Mutational analysis of a minibinder against an SDR family oxidoreductase

The target was an SDR family NAD(P)-dependent oxidoreductase from Actinomycetes.

Target sequence: MAAHRLEGKVAFITGAARGQGRAHAVRMAAEGADVIAIDVCAQPATTHYAGATPEDLAETVRLVLAQGRRIVARQADVRDFDAVQAAVSEGVAELGRLDVVVANAGICSAGNSWEITLEQWQETIDVNLTGVFHTCKAKIR

Starting binder sequence: SDDFADLTEEELEARFERNAEEAIDFIAANPGRRVVIHGIAGHSVAADEEEAPEVAKEMRERYLAQ

The predicted pose of the binder on its target:
């Protein structure tokens, strides 16, 4: 760990259990950041692909720890502001600060989006728009 | 955007690494500021701590404008 562009920073990352969110968590940890990570660890009601699992989130934890950094991980749904706020508060209580917010959680109804149902539309808005608002709104002290 | 729909696993992983690198570059370019990385829309915004509520509002507006 010779050069650490994020040394001493704390990043809050949603959708962190796999994919792009995991990559952000691990790569930022490699640059010296500690991490607060959340994922709903479940398949959303209207998607046609498997969701992340608690085991996926645990793997992200392992990978961040392997970088020599700290991580606070919680299962939380970005649609639930109280859950998001609790995860941030707990993470900041342990890690001391918050510098970066990665609003990564999102869903896609790929393949047939032009035939979207009202339920699919509402779920997409709830995660991709309201969830981002919750993620950015969460207070630090 | 559906940019991820056509990618192989290897291409997806490369894209994830590139996006993380770009985010890190942006954070490093804004020392002392709160940074928000909007992973879905591909935007990044830097703000002072007192600007955080306005950043949340701005990110919502950018998402709606897509």
């Amino acid at each position: 760990m010779a050069a650490h562009r994020l040394e001493g920073k704390v990043a809050f990352i949603t959708g962190a259990a796999r994919g792009q969110g995991r990559a952000h968590a691990v790569r930022m940890a490699a640059e010296g950041a500690d991490v607060i990570a959340i994922d709903v660890c479940a398949q959303p009601a209207t998607t046609h692909y498997a969701g992340a699992t608690p085991e996926d989130l645990a793997e992200t934890v392992r990978l961040v720890l392997a970088q020599g950094r700290r991580i606070v991980a919680r299962q939380a749904d970005v649609r639930d502001f109280d859950a998001v706020q609790a995860a941030v508060s707990e993470g900041v209580a342990e890690l001391g600060r918050l510098d970066v917010v990665v609003a990564n959680a999102g869903i896609c109804s790929a393949g047939n989006s032009w035939e979207i149902t009202l339920e699919q539309w509402q779920e997409t808005i709830d995660v991709n728009l309201t969830g981002v608002f919750h993620t950015c709104k969460a207070k630090i002290r | 955007s559906d940019d991820f729909a056509d990618l192989t696993e290897e291409e997806l992983e490369a894209r994830f690494e590139r996006n993380a690198e770009e985010a890190i570059d942006f954070i490093a370019a804004n020392p002392g500021r709160r940074v928000v990385i909007h992973g879905i829309a591909g935007h990044s915004v830097a703000a002072d701590e007192e600007e955080a509520p306005e950043v949340a509002k701005e990110m919502r507006e950018r998402y709606l404008a897509q």

All structures and binding changes described here were computational predictions, not experimental observations.

1. The mutant combining arginine 33 to leucine and alanine 56 to leucine was predicted to perform worse against the target than the starting design, the initial template. In a binder loop, Leu33 packed against target Leu98, Asp99 and Lys139, where arginine had only grazed Asp99. On the binder's second helix, Leu56 kept target Phe133 and added Cys136. However, the binder shifted and its Arg34 lost a hydrogen bond to the target Leu98 backbone, possibly outweighing the added packing.

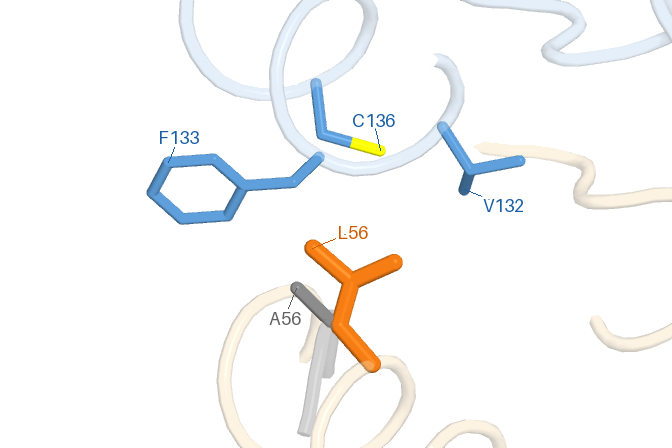
Alanine 56 to leucine (old side chain gray, new orange) beside target Val132, Phe133 and Cys136 (blue). These views use one predicted model apiece and draw its polar contacts as dashes; some don't hold up in repeat predictions, and the text doesn't count them.

2. Arginine 34 to leucine with valine 35 to tyrosine was a predicted loss for binding. Backbone hydrogen bonds to target Asp99 and Val101 passed from binder position 35 to 34, while Tyr35 lay against target Val101 and Cys136. The binder's strand appeared to have slipped by one residue into a less favorable pairing.

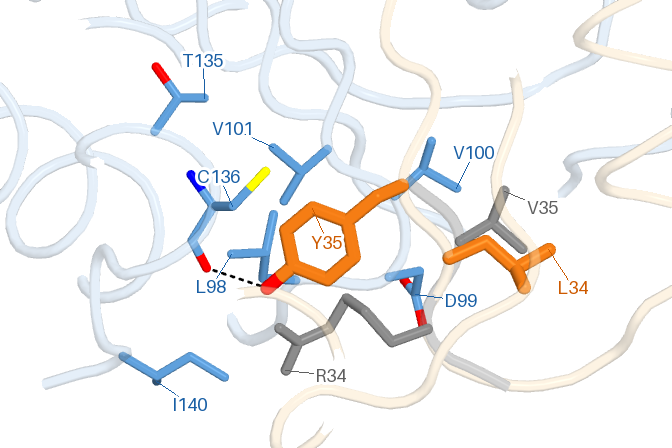
Arginine 34 to leucine and valine 35 to tyrosine, with target Leu98, Asp99, Val101 and Cys136.

3. Under isoleucine 27 to tryptophan and valine 35 to isoleucine, computed affinity went down. On the binder's first helix, Trp27 kept target Leu6, Lys9 and Val100 but lost Met28. Binder strand positions 35, 37 and 39 lost backbone hydrogen bonds to the target, suggesting that the added bulk disturbed strand pairing.

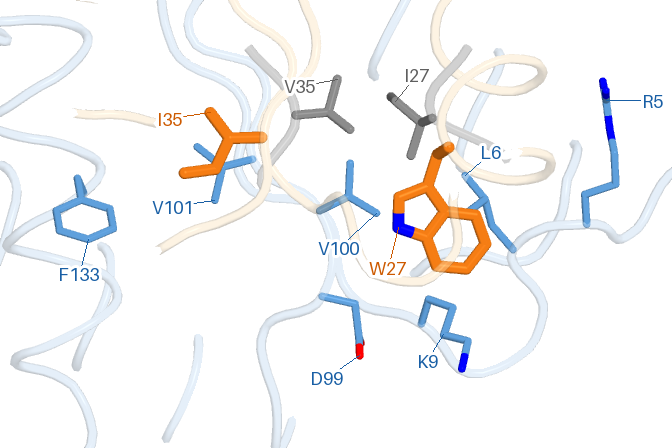
Isoleucine 27 to tryptophan and valine 35 to isoleucine, with target Leu6, Lys9, Val100 and Val101.

4. When introduced together, glutamate 21 to isoleucine and arginine 34 to asparagine had essentially no effect on predicted binding. Binder position 21 gave up salt bridges to target Arg5 and Arg27, and position 34 traded target Leu98 and Asp99 for Phe133. In the shifted pose, binder Glu17 formed a salt bridge with target Arg27, which may have compensated.

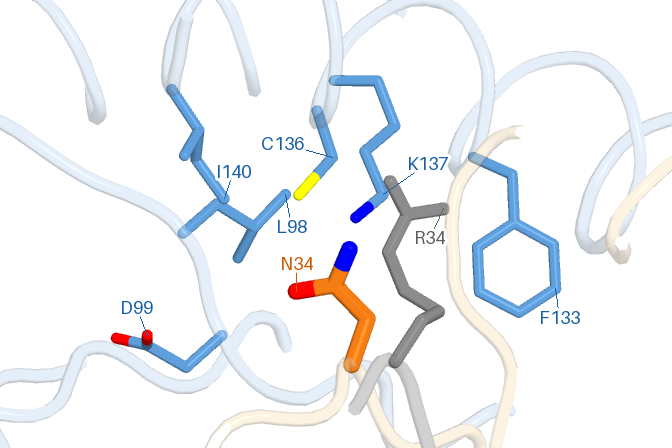
Arginine 34 to asparagine, with target Leu98, Asp99 and Phe133.

5. Next came isoleucine 37 to lysine and alanine 56 to lysine, which greatly worsened modelled binding. Binder Ile37 had contacted target Val102 and formed backbone hydrogen bonds with Val101 and Ala103. Lys37 met target Val132 instead, and binder Lys56 found no stable partner. Charged side chains probably suited these nonpolar sites poorly.

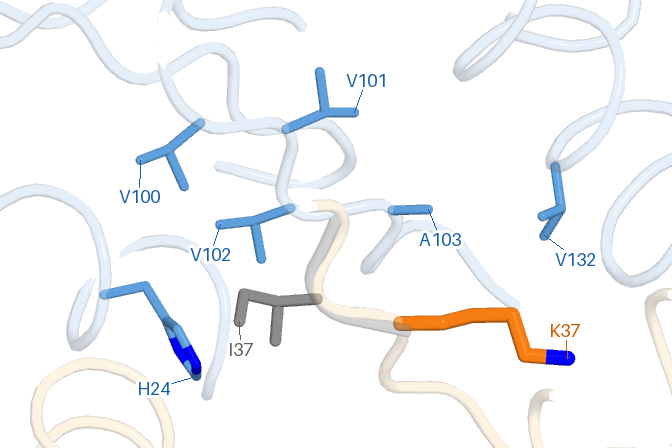
Isoleucine 37 to lysine, with target Val101, Val102, Ala103 and Val132.

6. Alanine 14 to glutamate with histidine 38 to phenylalanine was predicted to be affinity-enhancing. Binder position 14 made no lasting target contact in either form. On the strand, His38 had touched target Val132, whereas Phe38 settled against target Trp121 and Ile125 as the binder moved. That hydrophobic pairing plausibly helped, although neither mutation was tested alone. Both were carried forward in the new template.

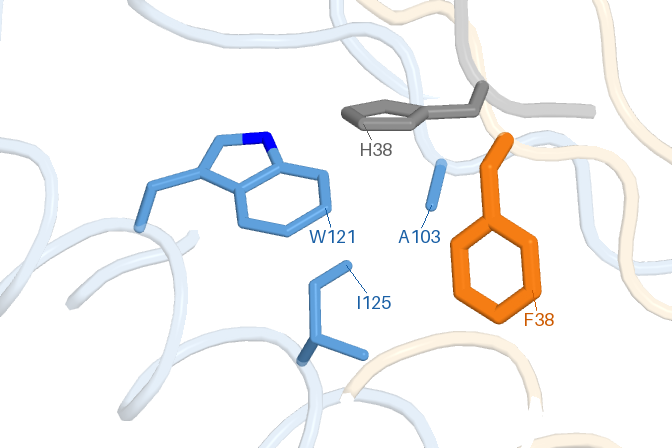
Histidine 38 to phenylalanine, with target Ala103, Trp121 and Ile125.

7. The mutant carrying alanine 56 to serine and arginine 60 to leucine was predicted to perform worse than the template. On the binder's second helix, Arg60 had formed a salt bridge with target Glu119; Leu60 instead lay against target Leu129, Val132 and Phe133, and binder Ser56 made no consistent contact. Binder Phe38 also left target Ile125, so the new packing apparently did not repay the losses.

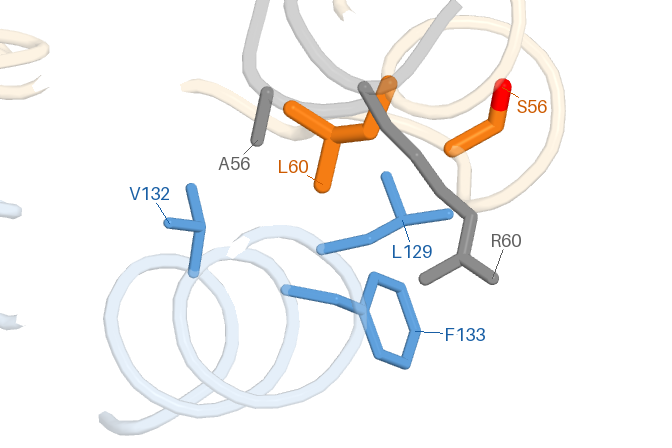
Arginine 60 to leucine and alanine 56 to serine, with target Leu129, Val132 and Phe133.

8. Isoleucine 37 to leucine with alanine 41 to threonine was a loss for computed binding. Binder Leu37 reproduced the contacts of isoleucine, and loop position 41 stayed unengaged. The pose changed and binder Phe38 parted from target Ile125, but contacts at the mutated sites did not explain the result.

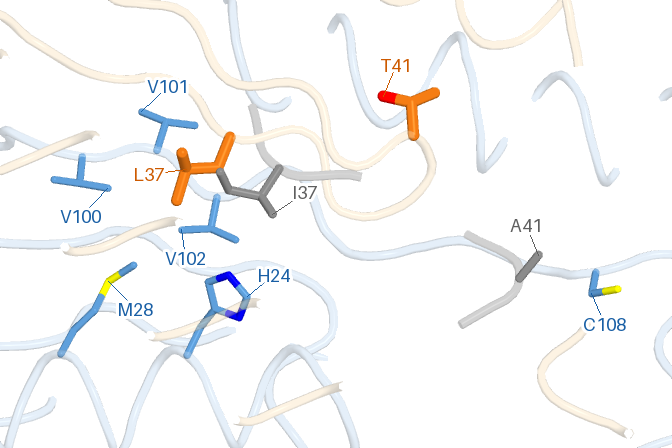
Isoleucine 37 to leucine and alanine 41 to threonine, with target Val101, Val102 and Cys108.

9. Under phenylalanine 38 to methionine and arginine 60 to alanine, predicted affinity fell. Binder position 38 exchanged target Trp121 and Ile125 for Val132, and position 60 exchanged its salt bridge with target Glu119 for packing against Leu129. Either loss could have loosened the hold on that target helix.

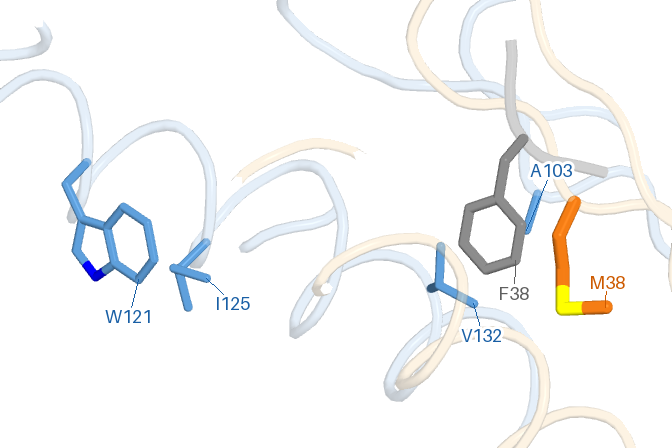
Phenylalanine 38 to methionine, with target Trp121, Ile125 and Val132.

10. When introduced into the template, glycine 39 to glutamate and arginine 60 to tyrosine improved predicted binding. Binder Glu39 retained the backbone hydrogen bond to target Ala103, reached the polar target residues Gln20, His24 and Asn104, and hydrogen-bonded to His24. Binder Tyr60 replaced the salt bridge with hydrogen bonds to the backbone of target Ile116 and Leu118, and packed against Thr117, Leu118 and Trp121, as suits an aromatic ring bearing a hydroxyl. Either mutation may have contributed, and both entered the new template.

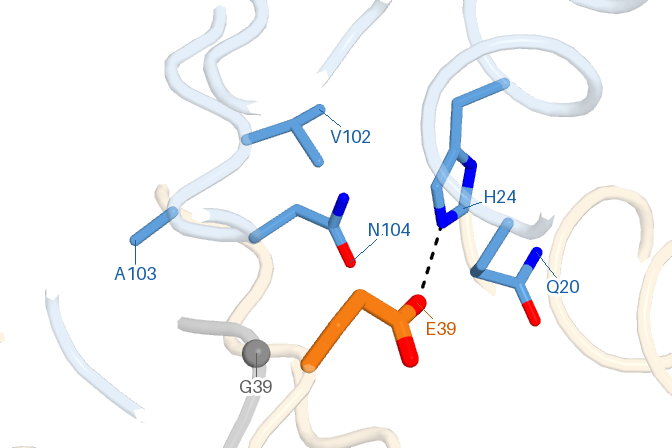
Glycine 39 to glutamate, with target Gln20, His24, Ala103 and Asn104.

11. Next came isoleucine 24 to phenylalanine and tyrosine 60 to arginine, which worsened modelled binding. On the binder's first helix, Phe24 touched the same target residues as isoleucine. Binder Arg60 contacted only target Gln122, and binder Asn19 lost its hydrogen bond to target Gln20. Removing the tyrosine was a plausible cause, though the larger residue at position 24 may also have displaced the binder.

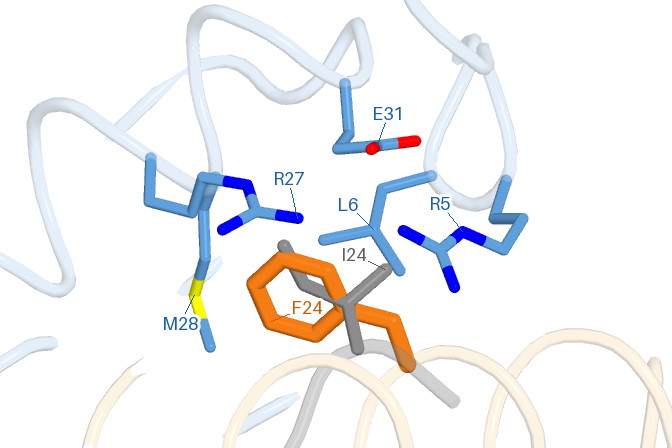
Isoleucine 24 to phenylalanine, with target Arg5, Leu6, Arg27, Met28 and Glu31.

12. Isoleucine 24 to methionine with glutamate 39 to leucine was predicted to be strongly affinity-reducing. Binder Met24 lost target Arg27. Binder Leu39 stayed among target Gln20, His24 and Asn104 and added Val102, but could not hydrogen-bond to His24. A nonpolar side chain was probably a poor match for this largely polar site.

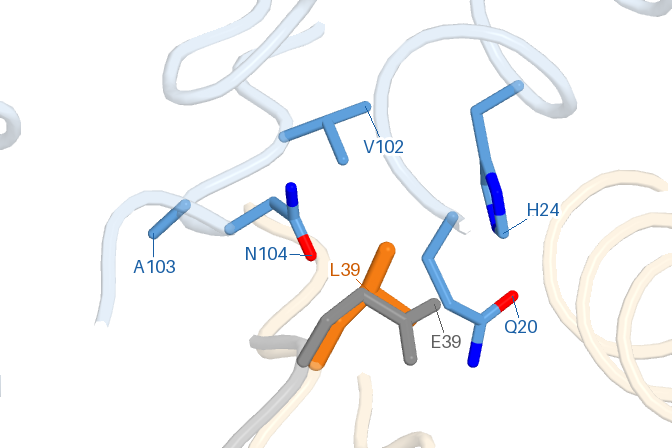
Glutamate 39 to leucine, with target Gln20, His24, Val102 and Asn104.

13. The mutant with asparagine 19 to glutamine and alanine 52 to tyrosine was predicted to perform far worse than the template. Binder Gln19 still hydrogen-bonded to target Gln20, while binder Tyr52 reached target Lys139, where alanine had just brushed Thr130. The binder shifted, and its Phe16 and Arg34 lost hydrogen bonds to target Gln20 and Phe133, respectively. The larger side chains may have forced this movement, but their contacts did not explain so large a drop.

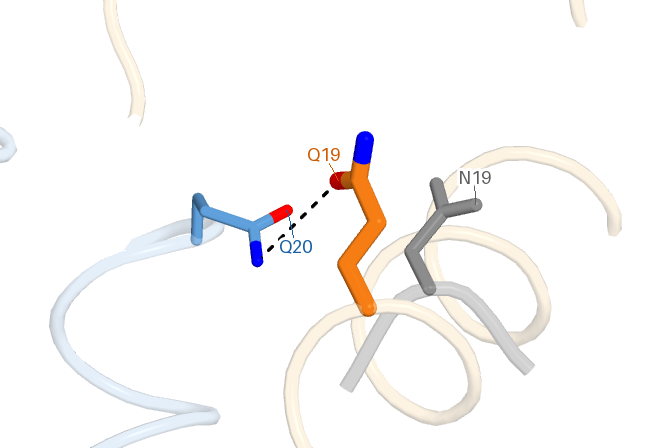
Asparagine 19 to glutamine, with target Gln20.

14. Isoleucine 27 to methionine with arginine 34 to isoleucine was a large predicted loss for binding. Binder Met27 lost target Lys9. Binder Arg34 had lain along target Asp99, Phe133 and Lys137 and hydrogen-bonded to the Phe133 backbone, whereas Ile34 made only glancing contacts. With the pose preserved, these local losses were the likely cause.

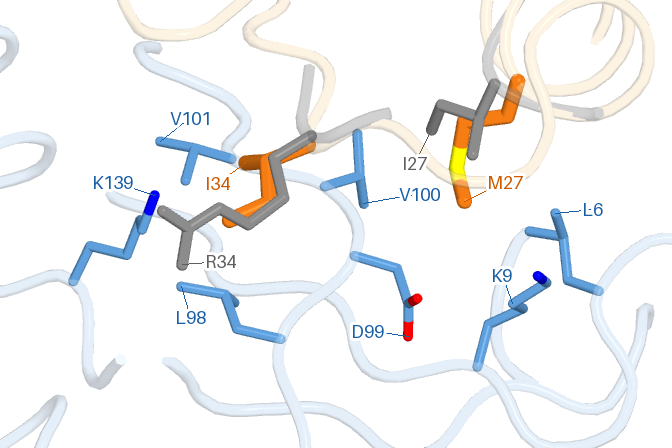
Arginine 34 to isoleucine and isoleucine 27 to methionine, with target Leu6, Lys9, Asp99 and Val100.

15. Under isoleucine 27 to histidine and tyrosine 63 to alanine, computed affinity dropped sharply. Binder His27 kept target Leu6 and Val100 but lost Lys9. Binder Tyr63 had only skimmed target Asn112, and Ala63 met target Trp114. A polar ring may have fitted the mostly hydrophobic site at position 27 poorly, though its effect was not isolated.

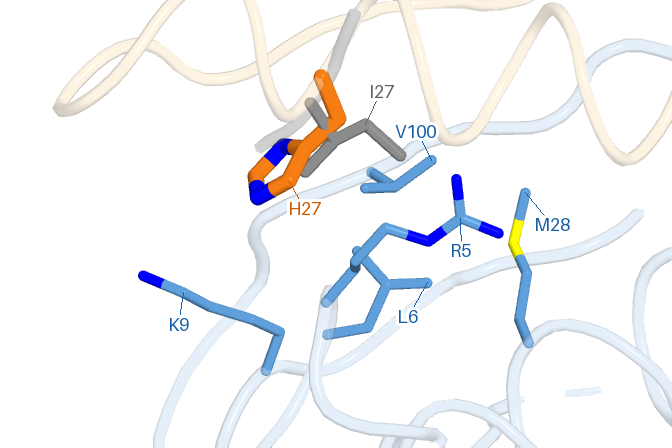
Isoleucine 27 to histidine, with target Leu6, Lys9 and Val100.

16. When introduced together, glutamate 39 to serine and tyrosine 60 to isoleucine severely impaired predicted binding. Binder Ser39 hydrogen-bonded to target Gln20 but no longer reached His24. Binder Ile60, lacking the ring and hydroxyl, lost the tyrosine's contacts and lay against target Leu129. The shifted pose suggested that the shorter side chains could not hold the binder in place.

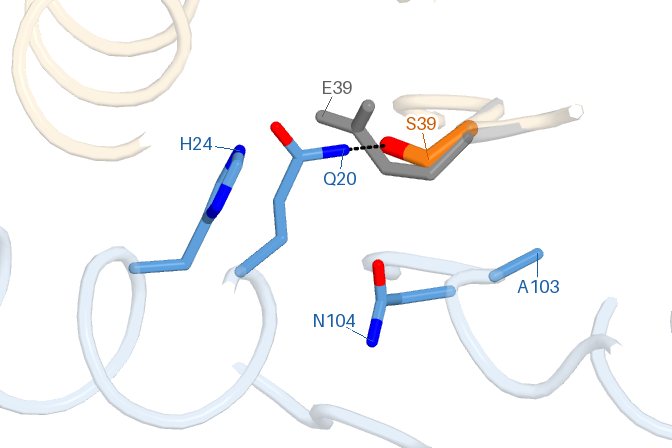
Glutamate 39 to serine, with target Gln20, His24, Ala103 and Asn104.

The best design was mutant 10, which was predicted to bind far better than the starting design. It carried alanine 14 to glutamate, histidine 38 to phenylalanine, glycine 39 to glutamate and arginine 60 to tyrosine.

Final binder sequence: SDDFADLTEEELEERFERNAEEAIDFIAANPGRRVVIFEIAGHSVAADEEEAPEVAKEMYERYLAQ

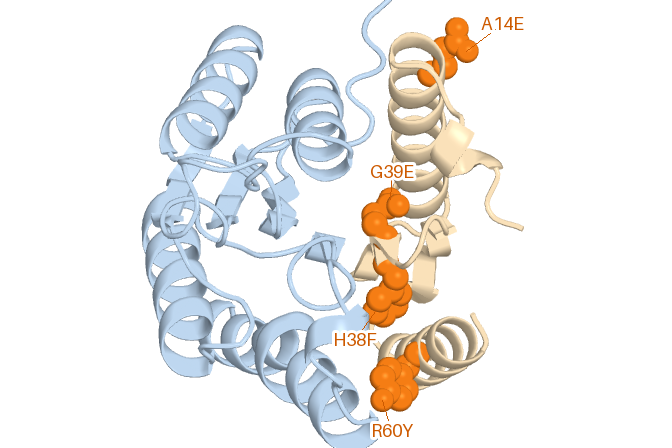
The final complex, with the target pale blue, the binder pale orange and side chains differing from the start as orange spheres.

Because mutations came in pairs, preferences at single positions remained inferences. The predictions favored a binder strand whose positions 35, 37 and 39 paired with the backbone of target Asp99, Val101 and Ala103. That strand did best with valine at 35, isoleucine at 37, a hydrophobic ring at 38 facing target Ile125, and a polar side chain at 39 long enough to hydrogen-bond to target His24.

On the binder's first helix, the predictions favored Phe16 and Asn19 against target Gln20, isoleucines at 24 and 27 around target Leu6, and acidic residues near target Arg5 and Arg27, although binder Glu21 appeared replaceable. Binder Arg34 reached the target Phe133 backbone, and binder Tyr60 combined backbone hydrogen bonding with packing on target Trp121. The predictions disfavored mutants with lysines at binder positions 37 and 56, larger residues at 35, replacements for isoleucine at 24 or 27, or a short or nonpolar residue at 39, as well as extra packing gained at the expense of the strand pairing.